A phenylalanine sat partway along a helix near the N terminus of the target, an HTH HARE-type domain-containing protein from Bacteroidota, with leucines and an arginine for neighbours.

Target sequence: MVEKREYVKRLGVFLHQNGTTMSITELADHLKRNHFKTDSGADYEGGRGTYGFISTTYDWLVAQGQQAEADSVAKAFTKPDGSYAY

Starting nanobody: QVQLVESGGGLVQPGGSLRLSCAASGITFSPVEMGWYRQAPGKQRELVARSGSDGSANYADSVKGRFTISRDNDKSTVYLQMNSLKPEDTAVYYCNILWLPRGSDDFSVSWGQGTQVTVSS

Predicted structure:
Amino acid sequence: MVEKREYVKRLGVFLHQNGTTMSITELADHLKRNHFKTDSGADYEGGRGTYGFISTTYDWLVAQGQQAEADSVAKAFTKPDGSYAY
Amino acid sequence: QVQLVESGGGLVQPGGSLRLSCAASGITFSPVEMGWYRQAPGKQRELVARSGSDGSANYADSVKGRFTISRDNDKSTVYLQMNSLKPEDTAVYYCNILWLPRGSDDFSVSWGQGTQVTVSS
Repeated sequence: MVEKREYVKRLGVFLHQNGTTMSITELADHLKRNHFKTDSGADYEGGRGTYGFISTTYDWLVAQGQQAEADSVAKAFTKPDGSYAY
Repeated sequence: QVQLVESGGGLVQPGGSLRLSCAASGITFSPVEMGWYRQAPGKQRELVARSGSDGSANYADSVKGRFTISRDNDKSTVYLQMNSLKPEDTAVYYCNILWLPRGSDDFSVSWGQGTQVTVSS
């Protein structure tokens, strides 16, 4: 759990610092290719569990006092229409 | 251990084309970014093209419109199609990957050994 959230934190900060984003579909594929699993042990798929993971990662970062990192995560991932996924 | 293997370099006449390939072997991860850099004798290494995790591509101004980067995530391979080659494109071309090791706070960068491209009139 924490390893996945730290990974997405680092990825989200990188994307935001470089002025780029990753779609929910791209994030799910990236997590799958890096062998991350959902809490139920499934591969990440086309946005379903991935939306929830972004939301819980944001909330976790805020709880850790890492608001800047949370804001970066919130602005790093997009829906198919181009709006932010959080 | 990550190994990056470049191929496709060689000698070509001005106006010619080459396609470089770089395969990342020995990895169980997907890189965040893959890119091509070049270094001519006596000069600093410079970015040529970068393929980002969002599918975007960024190019040095000197190669825009002539070079195209692409990547195949299934093969962990990045390509550089170089068209309309000029003598000033002569350099050793290096590929690299930027990746985030699981359990790490820091990104890692791995480099290939390079492939020589020579454009001679």

Binding was never measured; every structure and effect here was predicted computationally. Each candidate carried mutations in the nanobody and was compared with the parent sequence, the best design up to that point.

Owing to p.Pro31Asp and p.Val32Ile in CDR1, the predicted complex weakened. These swapped a rigid proline for an acid and enlarged its hydrophobic neighbour. Neither this candidate nor the starting nanobody could be placed reliably on the target, so contacts offered no explanation.

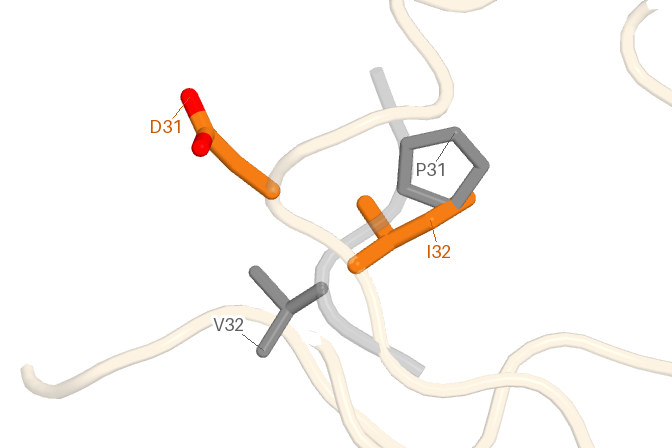
The p.Pro31Asp and p.Val32Ile sites, with the old binder laid onto the new pose, old side chains gray, new ones orange, and target residues, blue elsewhere, too distant to draw. In every panel, a dashed line is a polar contact in that particular model; the text goes by what most predictions agree on, which may be fewer bonds.

All told, the p.Thr28Asn, p.Ser30Val and p.Leu100Phe candidate was predicted to bind more weakly. It removed hydroxyls from CDR1 and added a ring to CDR3, and its orientation remained uncertain.

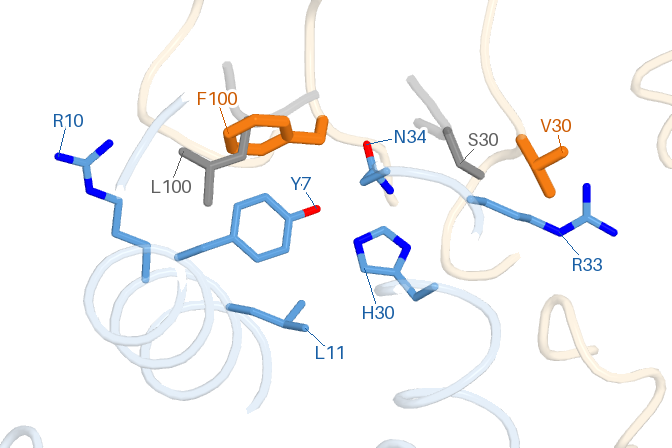
The p.Ser30Val and p.Leu100Phe sites with target Tyr7, Arg10, Leu11, His30, Arg33 and Asn34.

My read on p.Phe29Val with p.Leu100Ser was a probable loss in predicted affinity. Both reduced hydrophobic bulk, in CDR1 and CDR3 respectively, but I had no dependable pose to interpret.

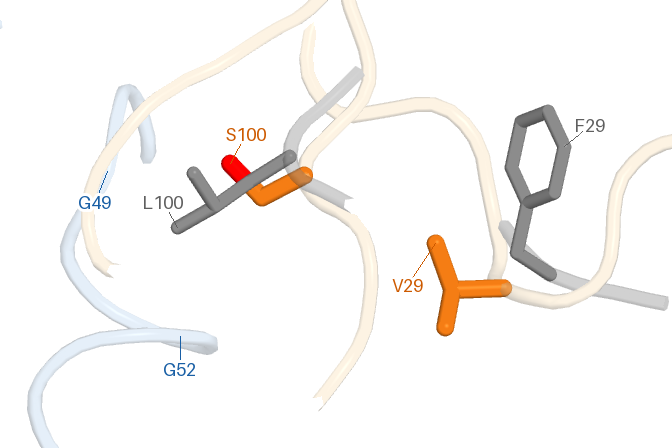
The p.Phe29Val and p.Leu100Ser sites with target Gly49 and Gly52, the old binder laid onto the new pose.

With p.Val32Thr, p.Leu98Tyr and p.Phe107Leu, the modelled complex weakened. CDR1 became more polar and CDR3 had an aromatic ring relocated, without a binding mode emerging.

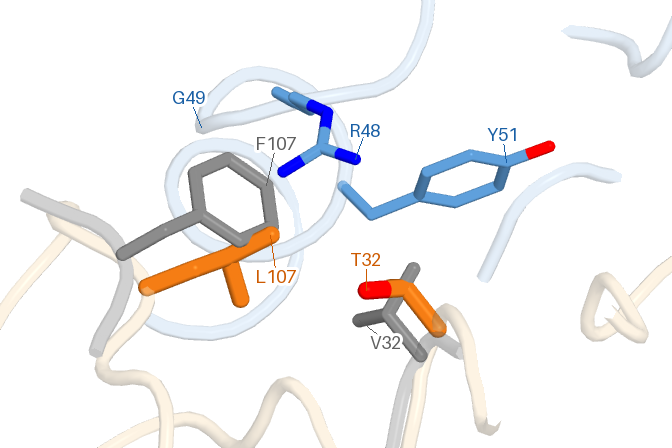
The p.Val32Thr and p.Phe107Leu sites with target Arg48, Gly49 and Tyr51, the old binder laid onto the new pose.

Overall, the p.Phe29Thr and p.Asp105Ser candidate was expected to bind less well. Small hydroxyl side chains replaced a CDR1 ring and a CDR3 charge, and the placement stayed unresolved.

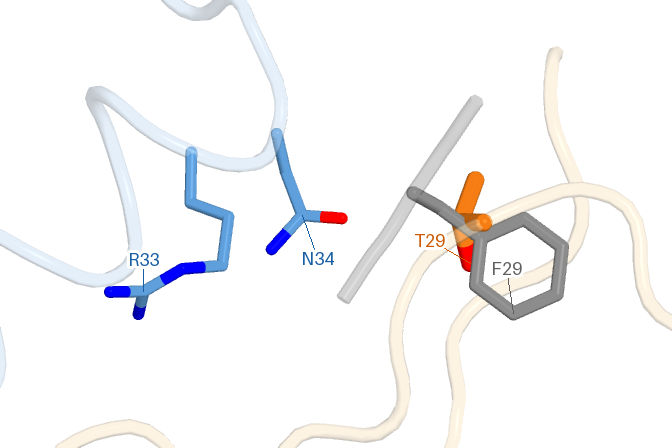
The p.Phe29Thr site with target Arg33 and Asn34.

I read p.Ser53Arg, p.Leu98His and p.Asp105Ala as a likely drop in computed affinity. Adding a base to CDR2 and removing an acid from CDR3 made the loops more positive, but yielded no trustworthy interface.

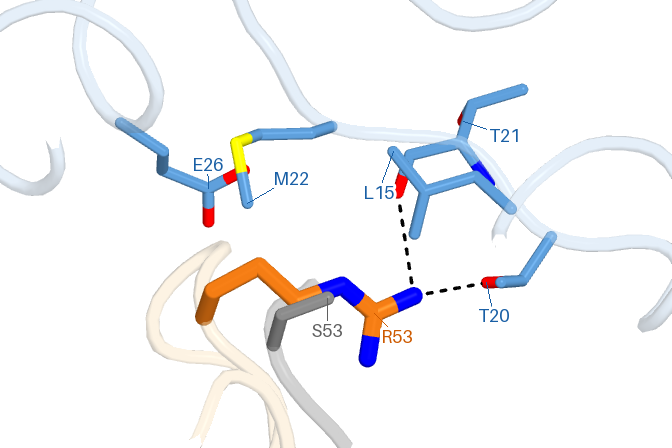
The p.Ser53Arg site with target Leu15, Thr20, Thr21, Met22 and Glu26.

Owing to p.Ser30Glu, p.Ser53Asp and p.Phe107Ile, predicted binding weakened. These more acidic loops also failed to settle on the target, so the starting nanobody remained the parent sequence.

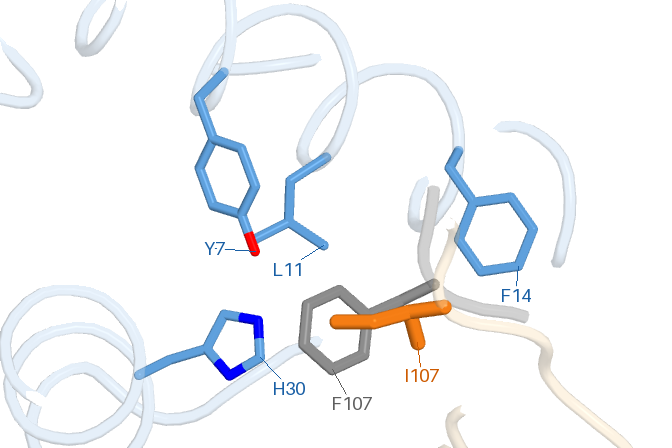
The p.Phe107Ile site with target Tyr7, Leu11, Phe14 and His30, the old binder laid onto the new pose.

All told, the p.Glu33Phe and p.Asp54Gly candidate was predicted to bind more strongly, and it became the parent sequence. There was now a credible pose, with the new Phe33 in CDR1 resting against target Phe14, and Gly54 in CDR2 just grazing target Glu26. A ring plausibly suited that aromatic surface better than a carboxylate, which is costly to strip of water, and removing binder Asp54 may have avoided repulsion from target Glu26. The two contributions could not be separated.

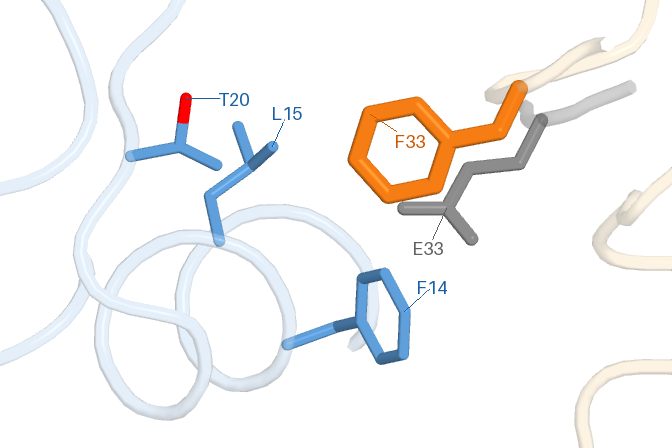
The p.Glu33Phe site with target Phe14, Leu15 and Thr20.

My read on p.Phe29Trp with p.Ser53Leu was a large loss in predicted affinity. In the parent sequence, Phe29 had only brushed target Arg33 and Asn34, and Ser53 had lain at the edge of target Met22 and His30. With both enlarged, the pose became unreliable. Perhaps those light contacts left less spare room than they suggested.

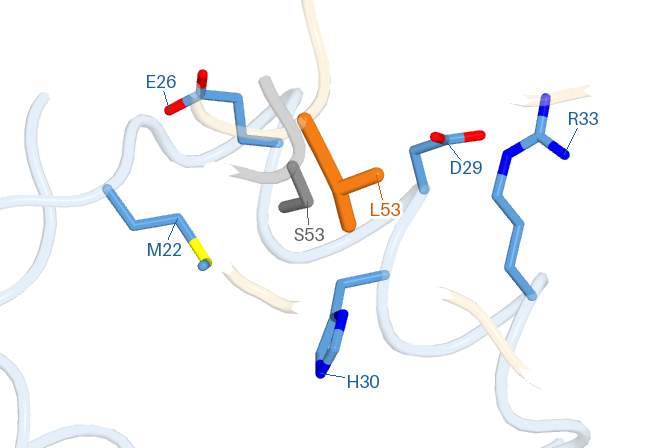
The p.Ser53Leu site with target Met22, Glu26, Asp29, His30 and Arg33.

With p.Gly55Glu, p.Gly103Ser and p.Asp105Asn, the modelled complex held about as before, and the parent sequence stayed. Binder position 55 went from skimming target Glu26 to hydrogen bonding with it through the backbone, while position 103 lost its faint contact with target Glu3. Binder Asp105 had packed against target Arg10 and formed a salt bridge with it, though uncomfortably near target Glu6; Asn105 shed both the attraction and the repulsion, scarcely reaching the arginine. Elsewhere, binder Leu100 gained packing against target Leu11, and the backbone of binder Pro101 bonded to target Arg10. Gains and losses apparently cancelled.

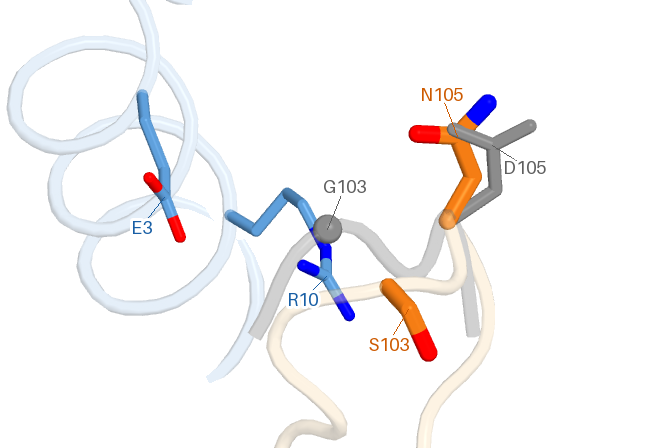
The p.Asp105Asn and p.Gly103Ser sites with target Glu3 and Arg10.

On balance, the p.Gly52Thr and p.Phe107Tyr candidate was predicted to bind more tightly, and both mutations were carried forward. Binder Gly52 had made no consistent contact, whereas Thr52 hydrogen bonded to target Glu26, a natural partner for a hydroxyl. Binder Tyr107 kept the old ring's packing against target Phe14 but gave up that against Arg10. Target Asn18 became engaged, with binder Phe33 and Arg50 lying against it and Arg50 bonding to its backbone. Together these gains seemed to outweigh a lost hydrogen bond from binder Arg102 to the backbone of target His35.

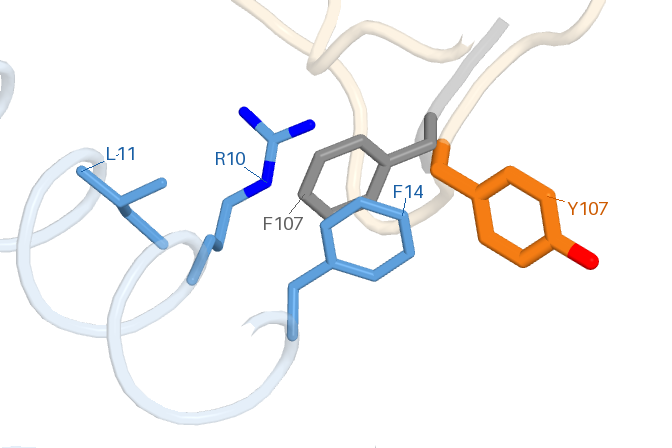
The p.Phe107Tyr site with target Arg10, Leu11 and Phe14.

I read p.Ser30Gln with p.Arg50Glu as a steep fall in computed affinity. Binder Gln30 kept serine's contacts with target Arg33 and Asn34, and added packing and hydrogen bonding with target His30. Binder Glu50, however, lost the arginine's whole grip on target Asn18, side chain and backbone alike, and framework Asn73 stopped packing against target Arg33. I suspected the charge reversal, since glutamate lacks arginine's reach and hydrogen bond donors, but it was not tested alone.

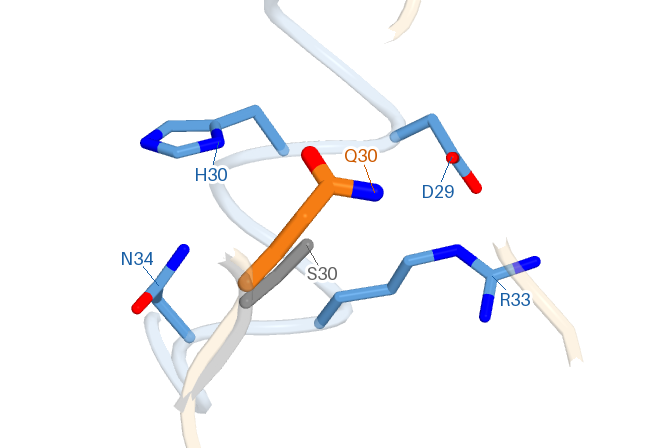
The p.Ser30Gln site with target Asp29, His30, Arg33 and Asn34.

Owing to p.Pro31Tyr and p.Thr52Arg, the predicted complex weakened sharply. Binder Pro31 had lightly touched target His30, and Thr52 had bonded to target Glu26; now no reliable pose remained. Arginine might look a good match for that glutamate, but its bulk, or the exchange of a loop-stiffening proline for a large ring, may have spoiled the fit.

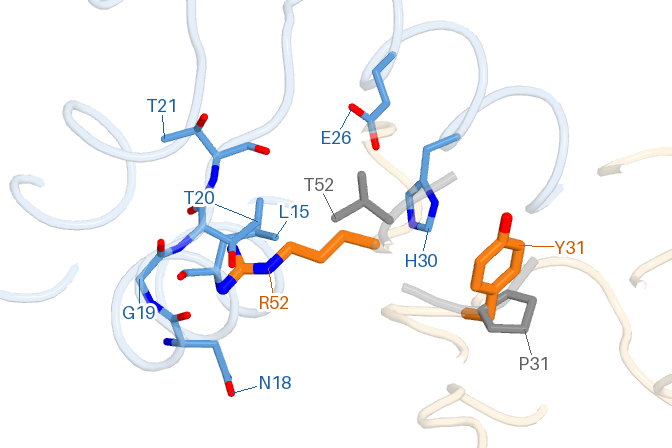
The p.Thr52Arg and p.Pro31Tyr sites, laid onto the earlier design's pose, with target residues including Asn18, Thr20, Glu26 and His30.

All told, the p.Arg50Thr and p.Asp105Glu candidate was expected to bind more weakly. Either acid at binder position 105 only grazed target Arg10, whereas the short Thr50 lost the hydrogen bonds and packing with target Asn18. This again pointed to Arg50 being useful, now without a charge reversal to blame.

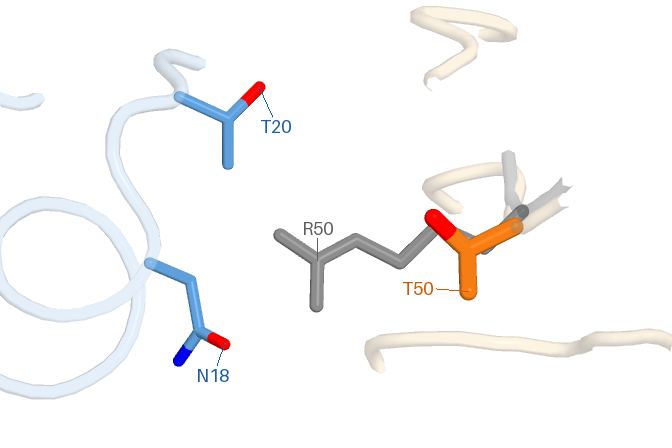
The p.Arg50Thr site with target Asn18 and Thr20.

My read on p.Phe33Ile, p.Thr52Ser and p.Ser104Gly was a major loss in modelled affinity. Binder Ile33 still met target Phe14 and Asn18 but no longer covered Thr20. Binder Ser52 lost the bond to target Glu26 despite retaining a hydroxyl, and merely skirted Thr20 and Thr21. Binder Gly104 preserved the backbone bond to target Arg10. The broad ring, and the methyl that helps orient threonine's hydroxyl, may both have mattered, though glycine could also have loosened CDR3.

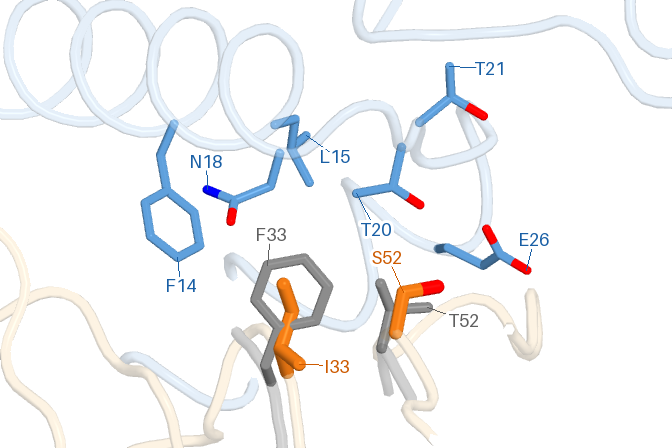
The p.Phe33Ile and p.Thr52Ser sites with target Phe14, Leu15, Asn18, Thr20, Thr21 and Glu26.

With p.Gly55Thr, p.Leu98Lys and p.Asp105Asn, the predicted complex strengthened, and all three were kept. Where binder Gly55 had made no lasting contact, Thr55 hydrogen bonded to target Glu26 through both backbone and side chain, and nearby binder Thr52 gained packing against target Thr20. Binder Lys98 lay against target Phe14 as leucine had, presumably using its aliphatic stem, while position 105 stayed marginal to target Arg10. The new bonds were the likeliest source of the gain, although no candidate isolated them.

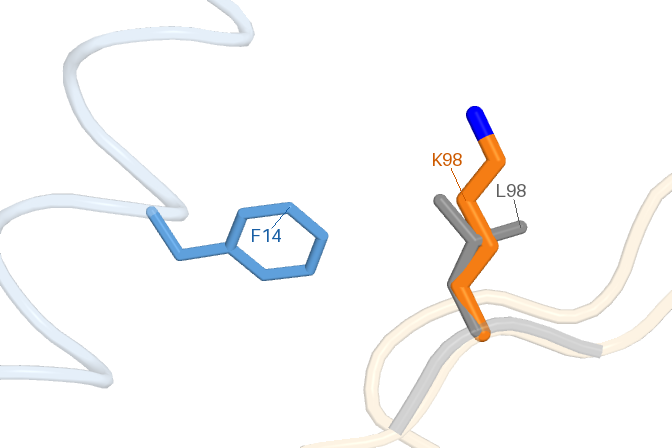
The p.Leu98Lys site with target Phe14.

That candidate was the best overall, with a confidently modelled interface and far better predicted binding than the start. It combined p.Glu33Phe, p.Gly52Thr, p.Asp54Gly, p.Gly55Thr, p.Leu98Lys, p.Asp105Asn and p.Phe107Tyr.

Final sequence: QVQLVESGGGLVQPGGSLRLSCAASGITFSPVFMGWYRQAPGKQRELVARSTSGTSANYADSVKGRFTISRDNDKSTVYLQMNSLKPEDTAVYYCNIKWLPRGSNDYSVSWGQGTQVTVSS

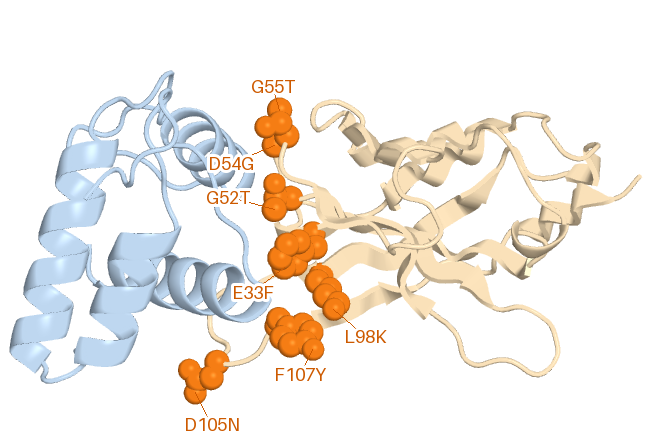
The whole final complex, with the target pale blue, the binder pale orange and side chains that differ from the start as orange spheres.

The predictions favored a binder that surrounded target Phe14 with rings and aliphatic surface, supplied by Val32, Phe33, Lys98, Leu100 and Tyr107, with Leu100 also covering target Tyr7, Arg10 and Leu11. Beside that patch they favored a long hydrogen bond donor, Arg50, for target Asn18, and compact, uncharged CDR2 residues, threonine at 52 and 55 and glycine at 54, toward target Thr20 and Glu26. At the rim, the CDR3 backbone held target Arg10, binder Thr28 and Ser30 made backbone bonds to target His35 and Asn34 respectively, and salt bridges joined binder Arg102 to target Glu3 and framework Asp74 to target Arg33. With the caveat that mutations always came in groups, the predictions argued against replacing binder Arg50, trimming Phe33 and Thr52, or putting bulkier side chains at positions 29, 31, 52 and 53.